Scientist: How does a small helical protein grip a surface where oily and aromatic side chains lie among charged ones? It has to cover the former without leaving a buried charge unpaired. Our target is a DUF2795 domain-containing protein from Micromonospora, and the binder has 67 residues.

The target sequence is MATLVRQATPTSAHPPPTRAEKTLMTVTRTELAVHVEAAFTTGPATRDRILAHAAGSHARPEIIAVLQALPDKPYPTIRNLWYELGHVPIGS

The starting binder is SNNPDDAEDRRVARILDDILNSGSPDKARRARRVMERNPRTIRRLRRRPSARWIVDLADVLIEEAAA

The two are predicted to dock like this:
Amino acid sequence: MATLVRQATPTSAHPPPTRAEKTLMTVTRTELAVHVEAAFTTGPATRDRILAHAAGSHARPEIIAVLQALPDKPYPTIRNLWYELGHVPIGS
Amino acid sequence: SNNPDDAEDRRVARILDDILNSGSPDKARRARRVMERNPRTIRRLRRRPSARWIVDLADVLIEEAAA
């Protein structure tokens, strides 16, 4: 006889975070750096190049939204990006 | 390369990353101390394109905390 615990079919992918978990996962400049630092390894980056790197690294929609709000200008160094994102927390 | 400078650079960069991601109210002071105690390592990190971002972000943290 099967046990009282019905064995759930294991999901091969972890479920996406709930709304409450997404709210707790505030966008930070350290998280942004994981997605965009490579855009600056060869020198200055445009907003479009920064977005392309974030998209290519599969950044979550909240990261993309922050980057889409950047002024459309060249960013000479990643430090210029950090200043532009002064409203975004450094880290947790 | 696996030279001793590369190992030290990774160690210091990880320490800065941990400080930046902490919820500590002292993180600006802690970051400044790490940077002041490791001036050669910080100079090397600033020249490395893949690592410069963390030092620049630590600089910004220190500046914002002083404002």
């Amino acid at each position: 006889m099967a046990t009282l615990v019905r064995q759930a079919t294991p999901t091969s992918a972890h479920p996406p975070p709930t709304r409450a978990e997404k709210t707790l996962m505030t966008v930070t400049r350290t998280e942004l750096a994981v997605h965009v630092e490579a855009a600056f390894t060869t020198g200055p980056a445009t907003r479009d190049r920064i977005l392309a790197h974030a998209a290519g690294s599969h950044a979550r929609p909240e990261i993309i939204a922050v980057l889409q709000a950047l002024p459309d200008k060249p960013y000479p160094t990643i430090r210029n990006l950090w200043y532009e994102l002064g409203h975004v927390p450094i880290g947790s | 390369s696996n030279n001793p400078d590369d190992a030290e650079d990774r160690r210091v960069a990880r320490i800065l990353d941990d400080i930046l991601n902490s919820g500590s109210p002292d993180k600006a002071r802690r970051a400044r101390r790490v940077m002041e105690r490791n001036p050669r390592t910080i100079r090397r990190l600033r020249r490395r394109p893949s690592a410069r971002w963390i030092v620049d972000l630590a600089d910004v943290l220190i500046e914002e905390a002083a404002a």

Colleague: The structures here are all models, so every effect on binding is a prediction rather than a measurement. Initially, the binder's fourth helix lays W53, L57 and V60 against target W82, while its acidic residues pair with target R29 and R79. The binder's first helix reaches target T30 and I90.

Scientist: Take the binder edits L20->F/S22->A/L57->H. L20 rests on target T30 and I90, loop residue S22 grazes target S92, and L57 sits among target R29, T30, W82 and I90.

Colleague: That design ranks far worse than the start, with no reliable docking. A polar histidine may suit L57's largely oily niche poorly, though the other edits could contribute.

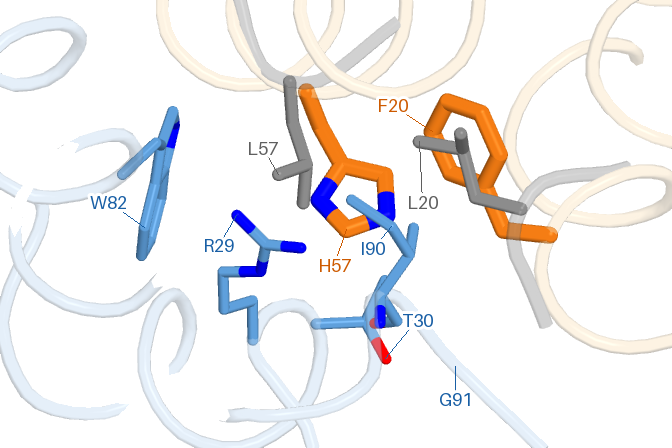
L57->H and L20->F, overlaid on the earlier pose near target T30, W82 and I90, with old side chains gray, new ones orange and target residues blue. Each close-up shows one of several predicted models, with close polar atoms joined by dashes; the text follows the consensus of the predictions, so the two can differ.

Scientist: What about L20->F/L57->V/E64->L? Besides those two leucines, it changes the fourth-helix glutamate that forms a salt bridge with target R29.

Colleague: Computed binding goes down sharply, and the binder's placement becomes uncertain. Valine has less reach than leucine, and L64 cannot pair with arginine, so both packing and charge matching may suffer.

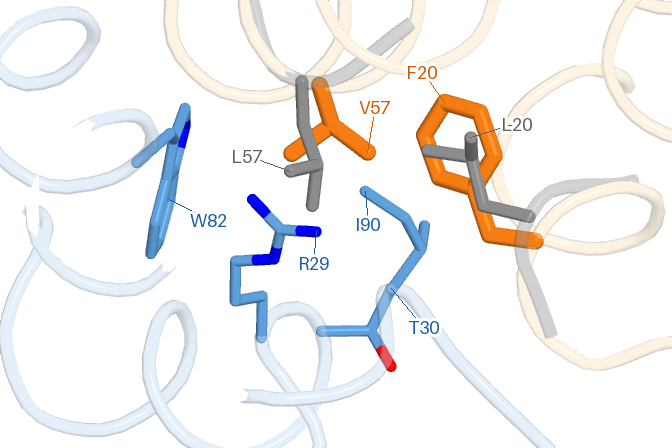
L57->V and L20->F, overlaid on the earlier pose near target R29, T30, W82 and I90.

Scientist: And L20->T/L57->F/L61->Y? All three leucines touch target I90, with L61 reaching it from the fourth helix.

Colleague: The modelled interaction gets much weaker, leaving no trustworthy pose. Two aromatic rings might crowd that patch, while threonine offers less nonpolar surface.

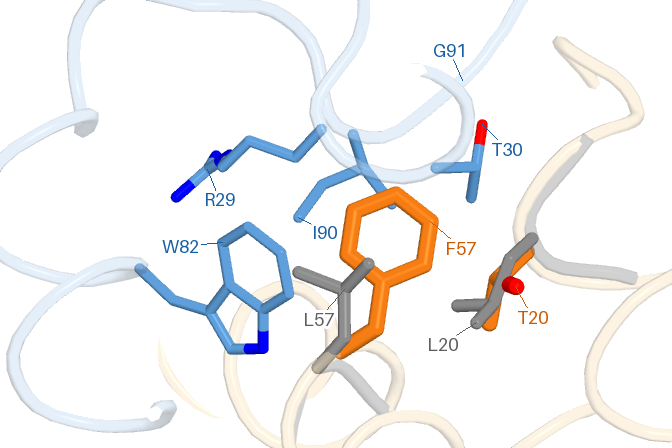
L57->F and L20->T, overlaid on the earlier pose near target T30, W82 and I90.

Scientist: Consider L20->V/N21->H/D56->Y. Next to L20, N21 hydrogen-bonds to target T30, and D56 in the fourth helix lies against target R79.

Colleague: This is predicted to destabilize the complex greatly, and no dependable arrangement emerges. Losing an acid beside R79 could hurt, as could reshaping the contact with T30.

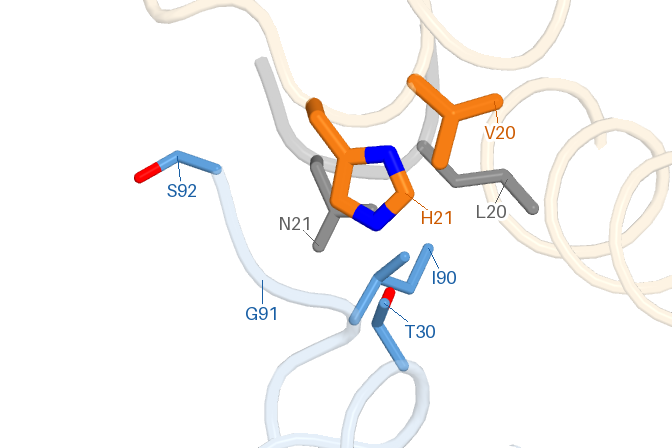
N21->H and L20->V beside target T30, I90, G91 and S92.

Scientist: How does N21->S/S50->R fare? N21 has that bond to target T30, while S50, in the loop before the fourth helix, only brushes target E37.

Colleague: It ranks better and becomes the best design so far, so both edits carry forward. Binder S21 makes a backbone-to-backbone hydrogen bond with target S92, and R50 lies against target E37 and T41, although L20 loses contact with T30. A long, positive side chain plausibly suits E37, and serine may let the backbones approach, but their contributions cannot be separated.

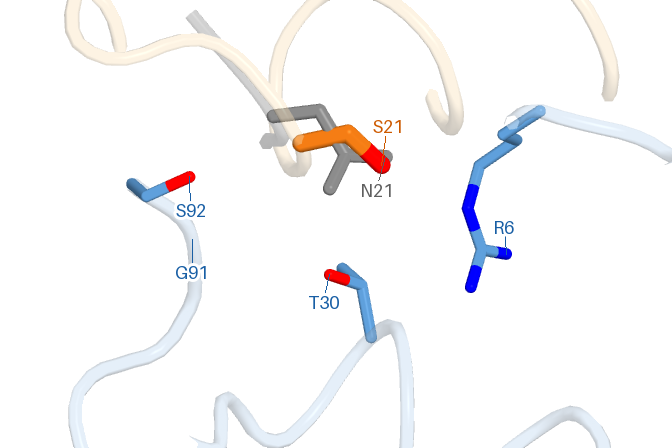
N21->S beside target T30, G91 and S92.

Scientist: From there, what does S21->A/I62->A do? S21 has its backbone bond to target S92, and I62 in the fourth helix has no lasting target contact.

Colleague: Computed binding is essentially unchanged, so the serine version remains the best design so far. A21 keeps the backbone bond and touches target T30, while A62 stays clear of the target. The serine hydroxyl appears dispensable, as expected for a bond between backbones.

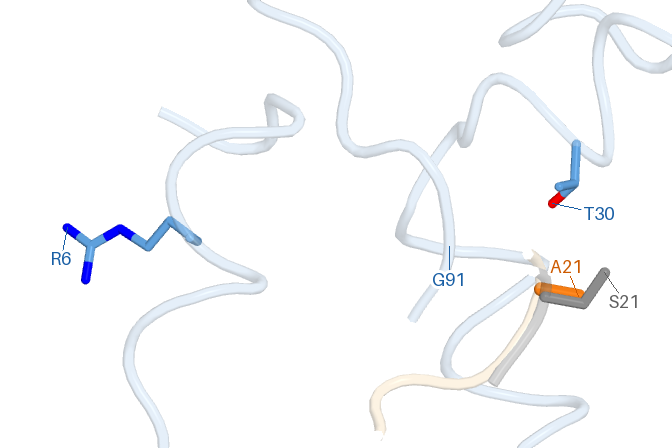
S21->A beside target R6, T30 and G91.

Scientist: Then S21->N/E63->I/E64->K? Along with S21, it changes two fourth-helix acids: E63 pairs with target R79 and hydrogen-bonds to target Y83, and E64 pairs with target R29.

Colleague: It ranks far below the best design so far, without a credible pose. Asparagine was accommodated in the starting binder, so suspicion falls on the two lost salt bridges and on lysine placed near a positive arginine.

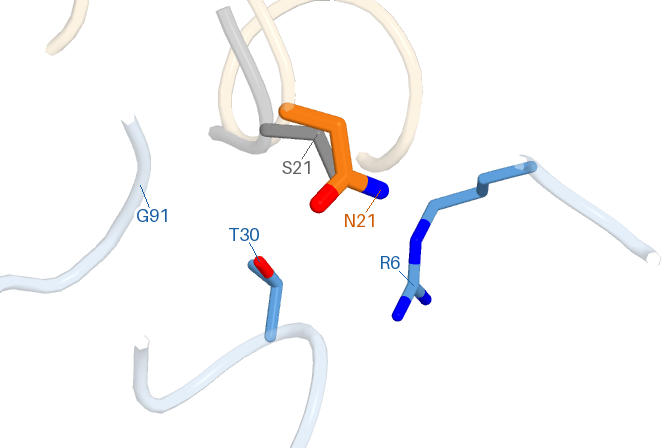
S21->N, overlaid on the earlier pose near target R6, T30 and G91.

Scientist: What happens with R52->N/E63->Y? R52 in the fourth helix leans on target T77, and E63 links target R79 and Y83.

Colleague: The modelled interaction weakens greatly. Neither new residue keeps a steady target contact, and binder W53 loses both its packing and its backbone hydrogen bond with target W82. The outer contacts may help hold that tryptophan in place.

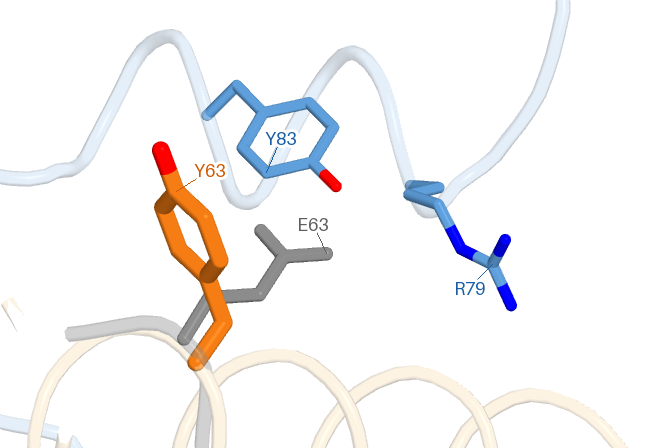
E63->Y beside target R79 and Y83.

Scientist: Next is R50->E/L61->A/E64->M. The old residues meet target E37 and T41, target I90, and target R29, respectively.

Colleague: Computed binding drops steeply, and the model cannot place the binder with confidence. E50 would face another acid in E37, and methionine cannot replace the salt bridge to R29. This says little about A61 itself.

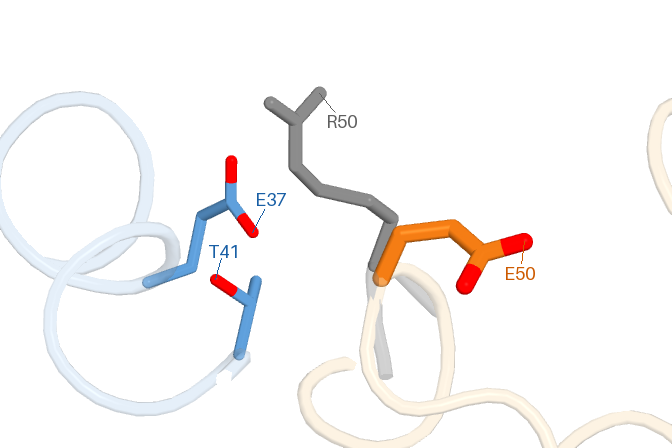
R50->E, overlaid on the earlier pose near target E37 and T41.

Scientist: How about D17->L/L57->D/E64->R? D17 in the first helix skims target T30, L57 fills the niche by target W82 and I90, and E64 pairs with target R29.

Colleague: These edits are predicted to destabilize the complex severely, with no convincing docking. Burying aspartate in an oily niche is usually costly, and R64 would probably repel R29.

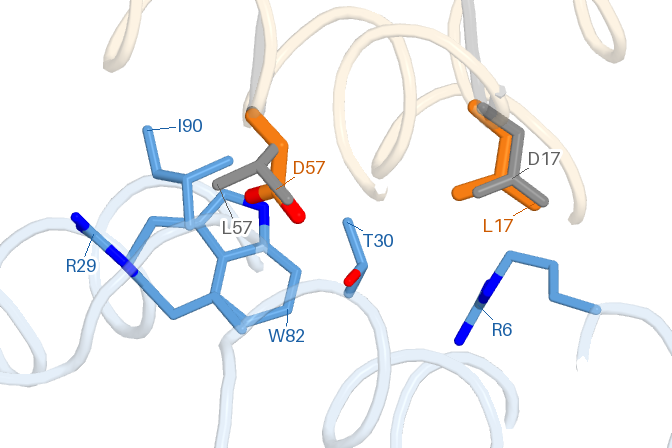
L57->D and D17->L, overlaid on the earlier pose near target R29, T30, W82 and I90.

Scientist: And D56->N/V60->D/L61->I, all in the fourth helix? D56 now touches target I78 and forms a salt bridge with target R79, V60 rests on target Y83, and L61 on target I90.

Colleague: The design ranks much worse, and its pose is unresolved. It neutralizes a partner of R79 and puts a charge against an aromatic ring, either of which could be costly.

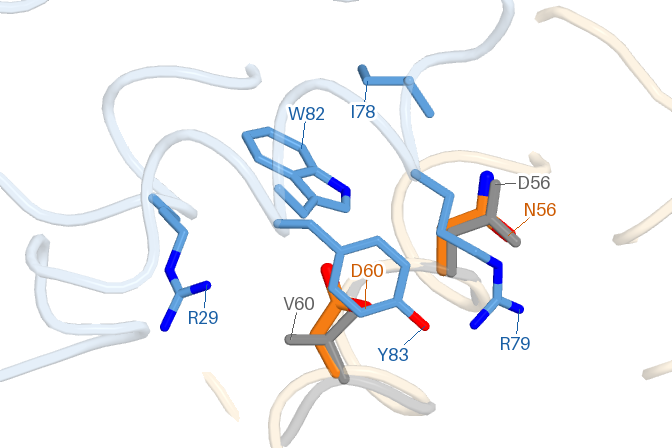
V60->D and D56->N, overlaid on the earlier pose near target I78, R79, W82 and Y83.

Scientist: What of S21->D/R50->Q? S21 bonds to the backbone of target S92, and R50 lies along target E37 and T41.

Colleague: Computed binding goes down a long way. D21 merely grazes target G91 and S92, without the backbone bond, and Q50 hardly reaches E37. Glutamine lacks arginine's charge, and aspartate may be unwelcome near the target's acidic C-terminus.

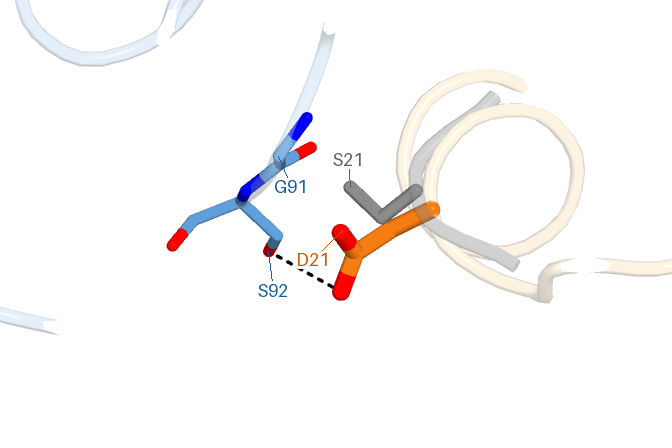
S21->D beside target G91 and S92, with the old binder overlaid on the new pose.

Scientist: Suppose we take R50->H/L57->V/D59->S. R50 meets target E37 and T41, L57 is tucked against target W82 and I90, and D59 in the fourth helix pairs with target R79.

Colleague: The modelled interaction is far weaker, with no settled placement. Each replacement is shorter, and two give up a charge, so several contacts may loosen together.

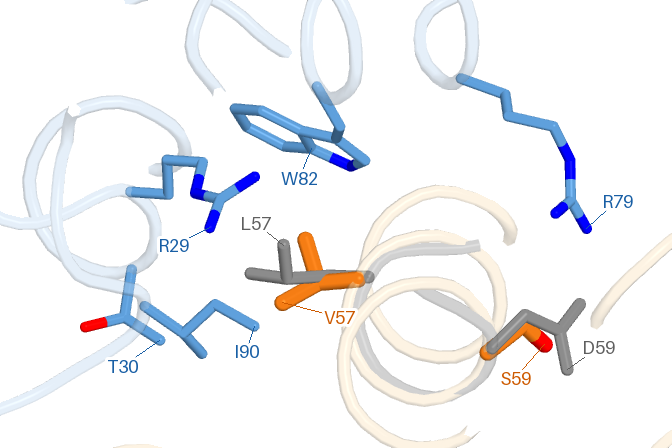
L57->V and D59->S, overlaid on the earlier pose near target R29, R79, W82 and I90.

Scientist: What about G23->R/L61->I? G23, in the loop after the first helix, lightly touches target S92, and L61 rests on target I90.

Colleague: It ranks far worse. Yet R23 still brushes S92 and I61 still rests on I90, so the contacts don't explain it. The loop may need glycine's flexibility, or isoleucine's branching near the backbone may disturb the helix.

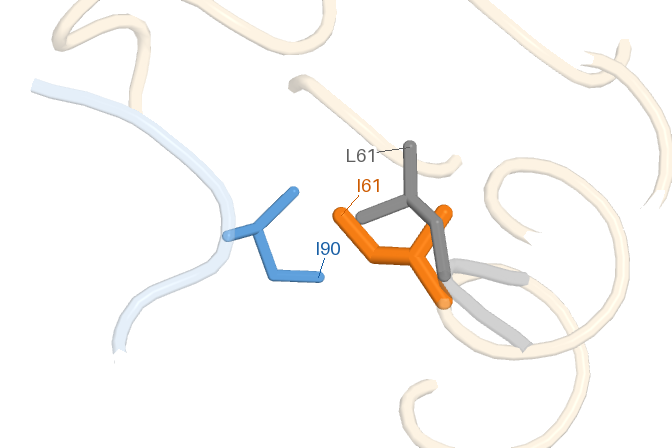
L61->I beside target I90.

Scientist: And K27->R/E63->L? K27 in the second helix skims target G91 and S92, while E63 engages target R79 and Y83.

Colleague: Computed binding falls heavily. R27 just grazes G91, and L63 keeps only a faint contact with Y83. Since lysine to arginine preserves charge, the likelier cause is losing E63's salt bridge and hydrogen bond.

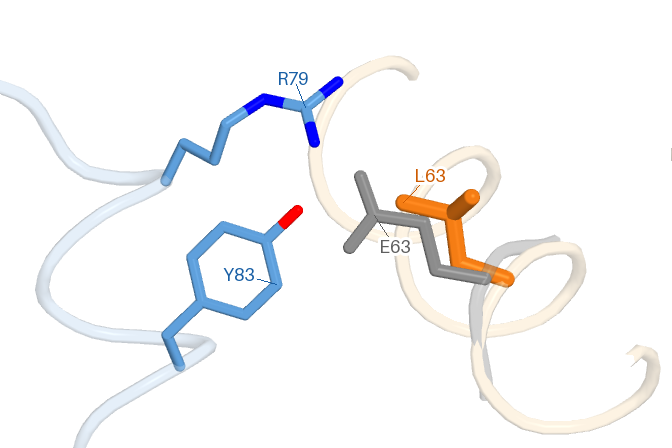
E63->L beside target R79 and Y83.

Scientist: How does D56->S/E63->Y do? Both acids pair with target R79, and D56 also touches target I78, while E63 bonds to target Y83.

Colleague: A large destabilization is predicted, and no pose can be trusted. Of the acids around R79, only binder D59 is left, which is probably too little to hold it.

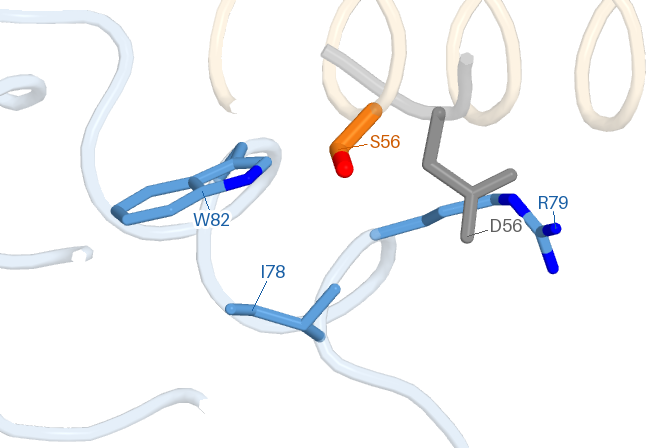
D56->S beside target I78, R79 and W82.

Scientist: Now L20->R/S21->D/L61->T. Both leucines touch target I90, and S21 has its backbone bond to target S92.

Colleague: The modelled interaction gets much weaker, and the docking is unreliable. Arginine would bring a charge against oily I90, and D21 also appeared in the design that lost the S92 bond, so either could be responsible.

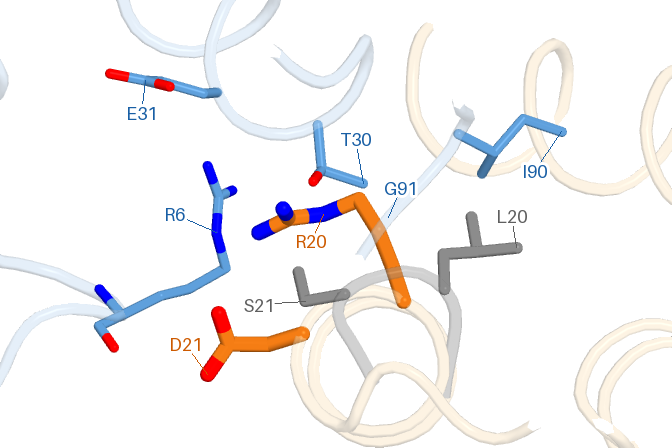
L20->R and S21->D, overlaid on the earlier pose near target T30, I90 and G91.

Scientist: What happens with N38->H/L61->A/I62->A? Loop residue N38 and helix residue I62 have no steady target contact, while L61 rests on target I90.

Colleague: Computed binding goes up, making this the best design so far, with all three edits kept. H38 and A62 stay away from the target, A61 only brushes I90, and binder S21 gains contact with target T30. These contacts don't clearly explain the gain. Alanine favors helices and may let the binder settle differently, but no edit can take sole credit.

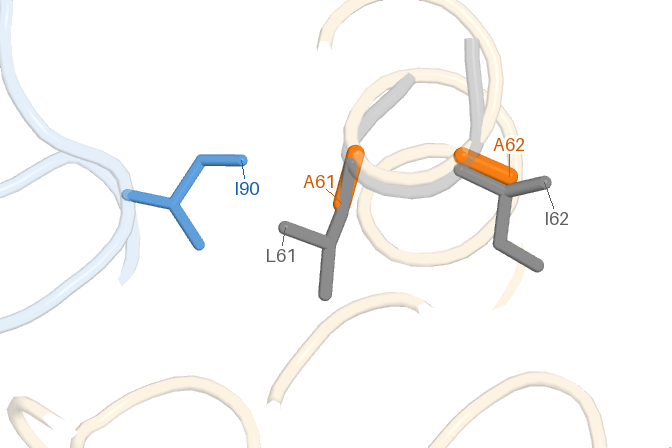
L61->A and I62->A, shown with target I90.

Scientist: So which design comes out best overall?

Colleague: That one, which ranks far better than the start and has a confidently modelled interface. It carries N21->S/N38->H/S50->R/L61->A/I62->A.

Its sequence is SNNPDDAEDRRVARILDDILSSGSPDKARRARRVMERHPRTIRRLRRRPRARWIVDLADVAAEEAAA

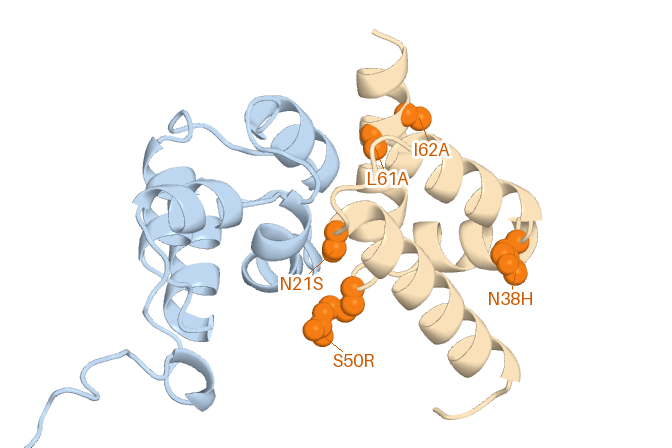
The whole final complex, with the target pale blue, the binder pale orange and side chains that differ from the start as orange spheres.

Scientist: What does this target want from a binder?

Colleague: The predictions favor a nonpolar center bordered by matched charges. Binder W53 covers target A33, E37, I78 and W82, though no edit tests it. L57 fills the niche among target R29, T30, W82 and I90, V60 meets target W82 and Y83, and L20 covers target I90. Every design replacing L20, L57 or V60 ranks far worse, though always with other edits.

Around that center, the models favor binder acids at 56, 59 and 63 for target R79, with E63 also bonding to target Y83, and at 64 for target R29. Arginine at binder position 50 supplies a salt bridge to target E37. Serine or alanine suits binder position 21, whose backbone bonds to target S92, and 61 and 62 can be alanine. The predictions argue against charges in the oily center, aspartate at 21, an acid facing target E37, and neutral or positive replacements for the acids facing the target's arginines.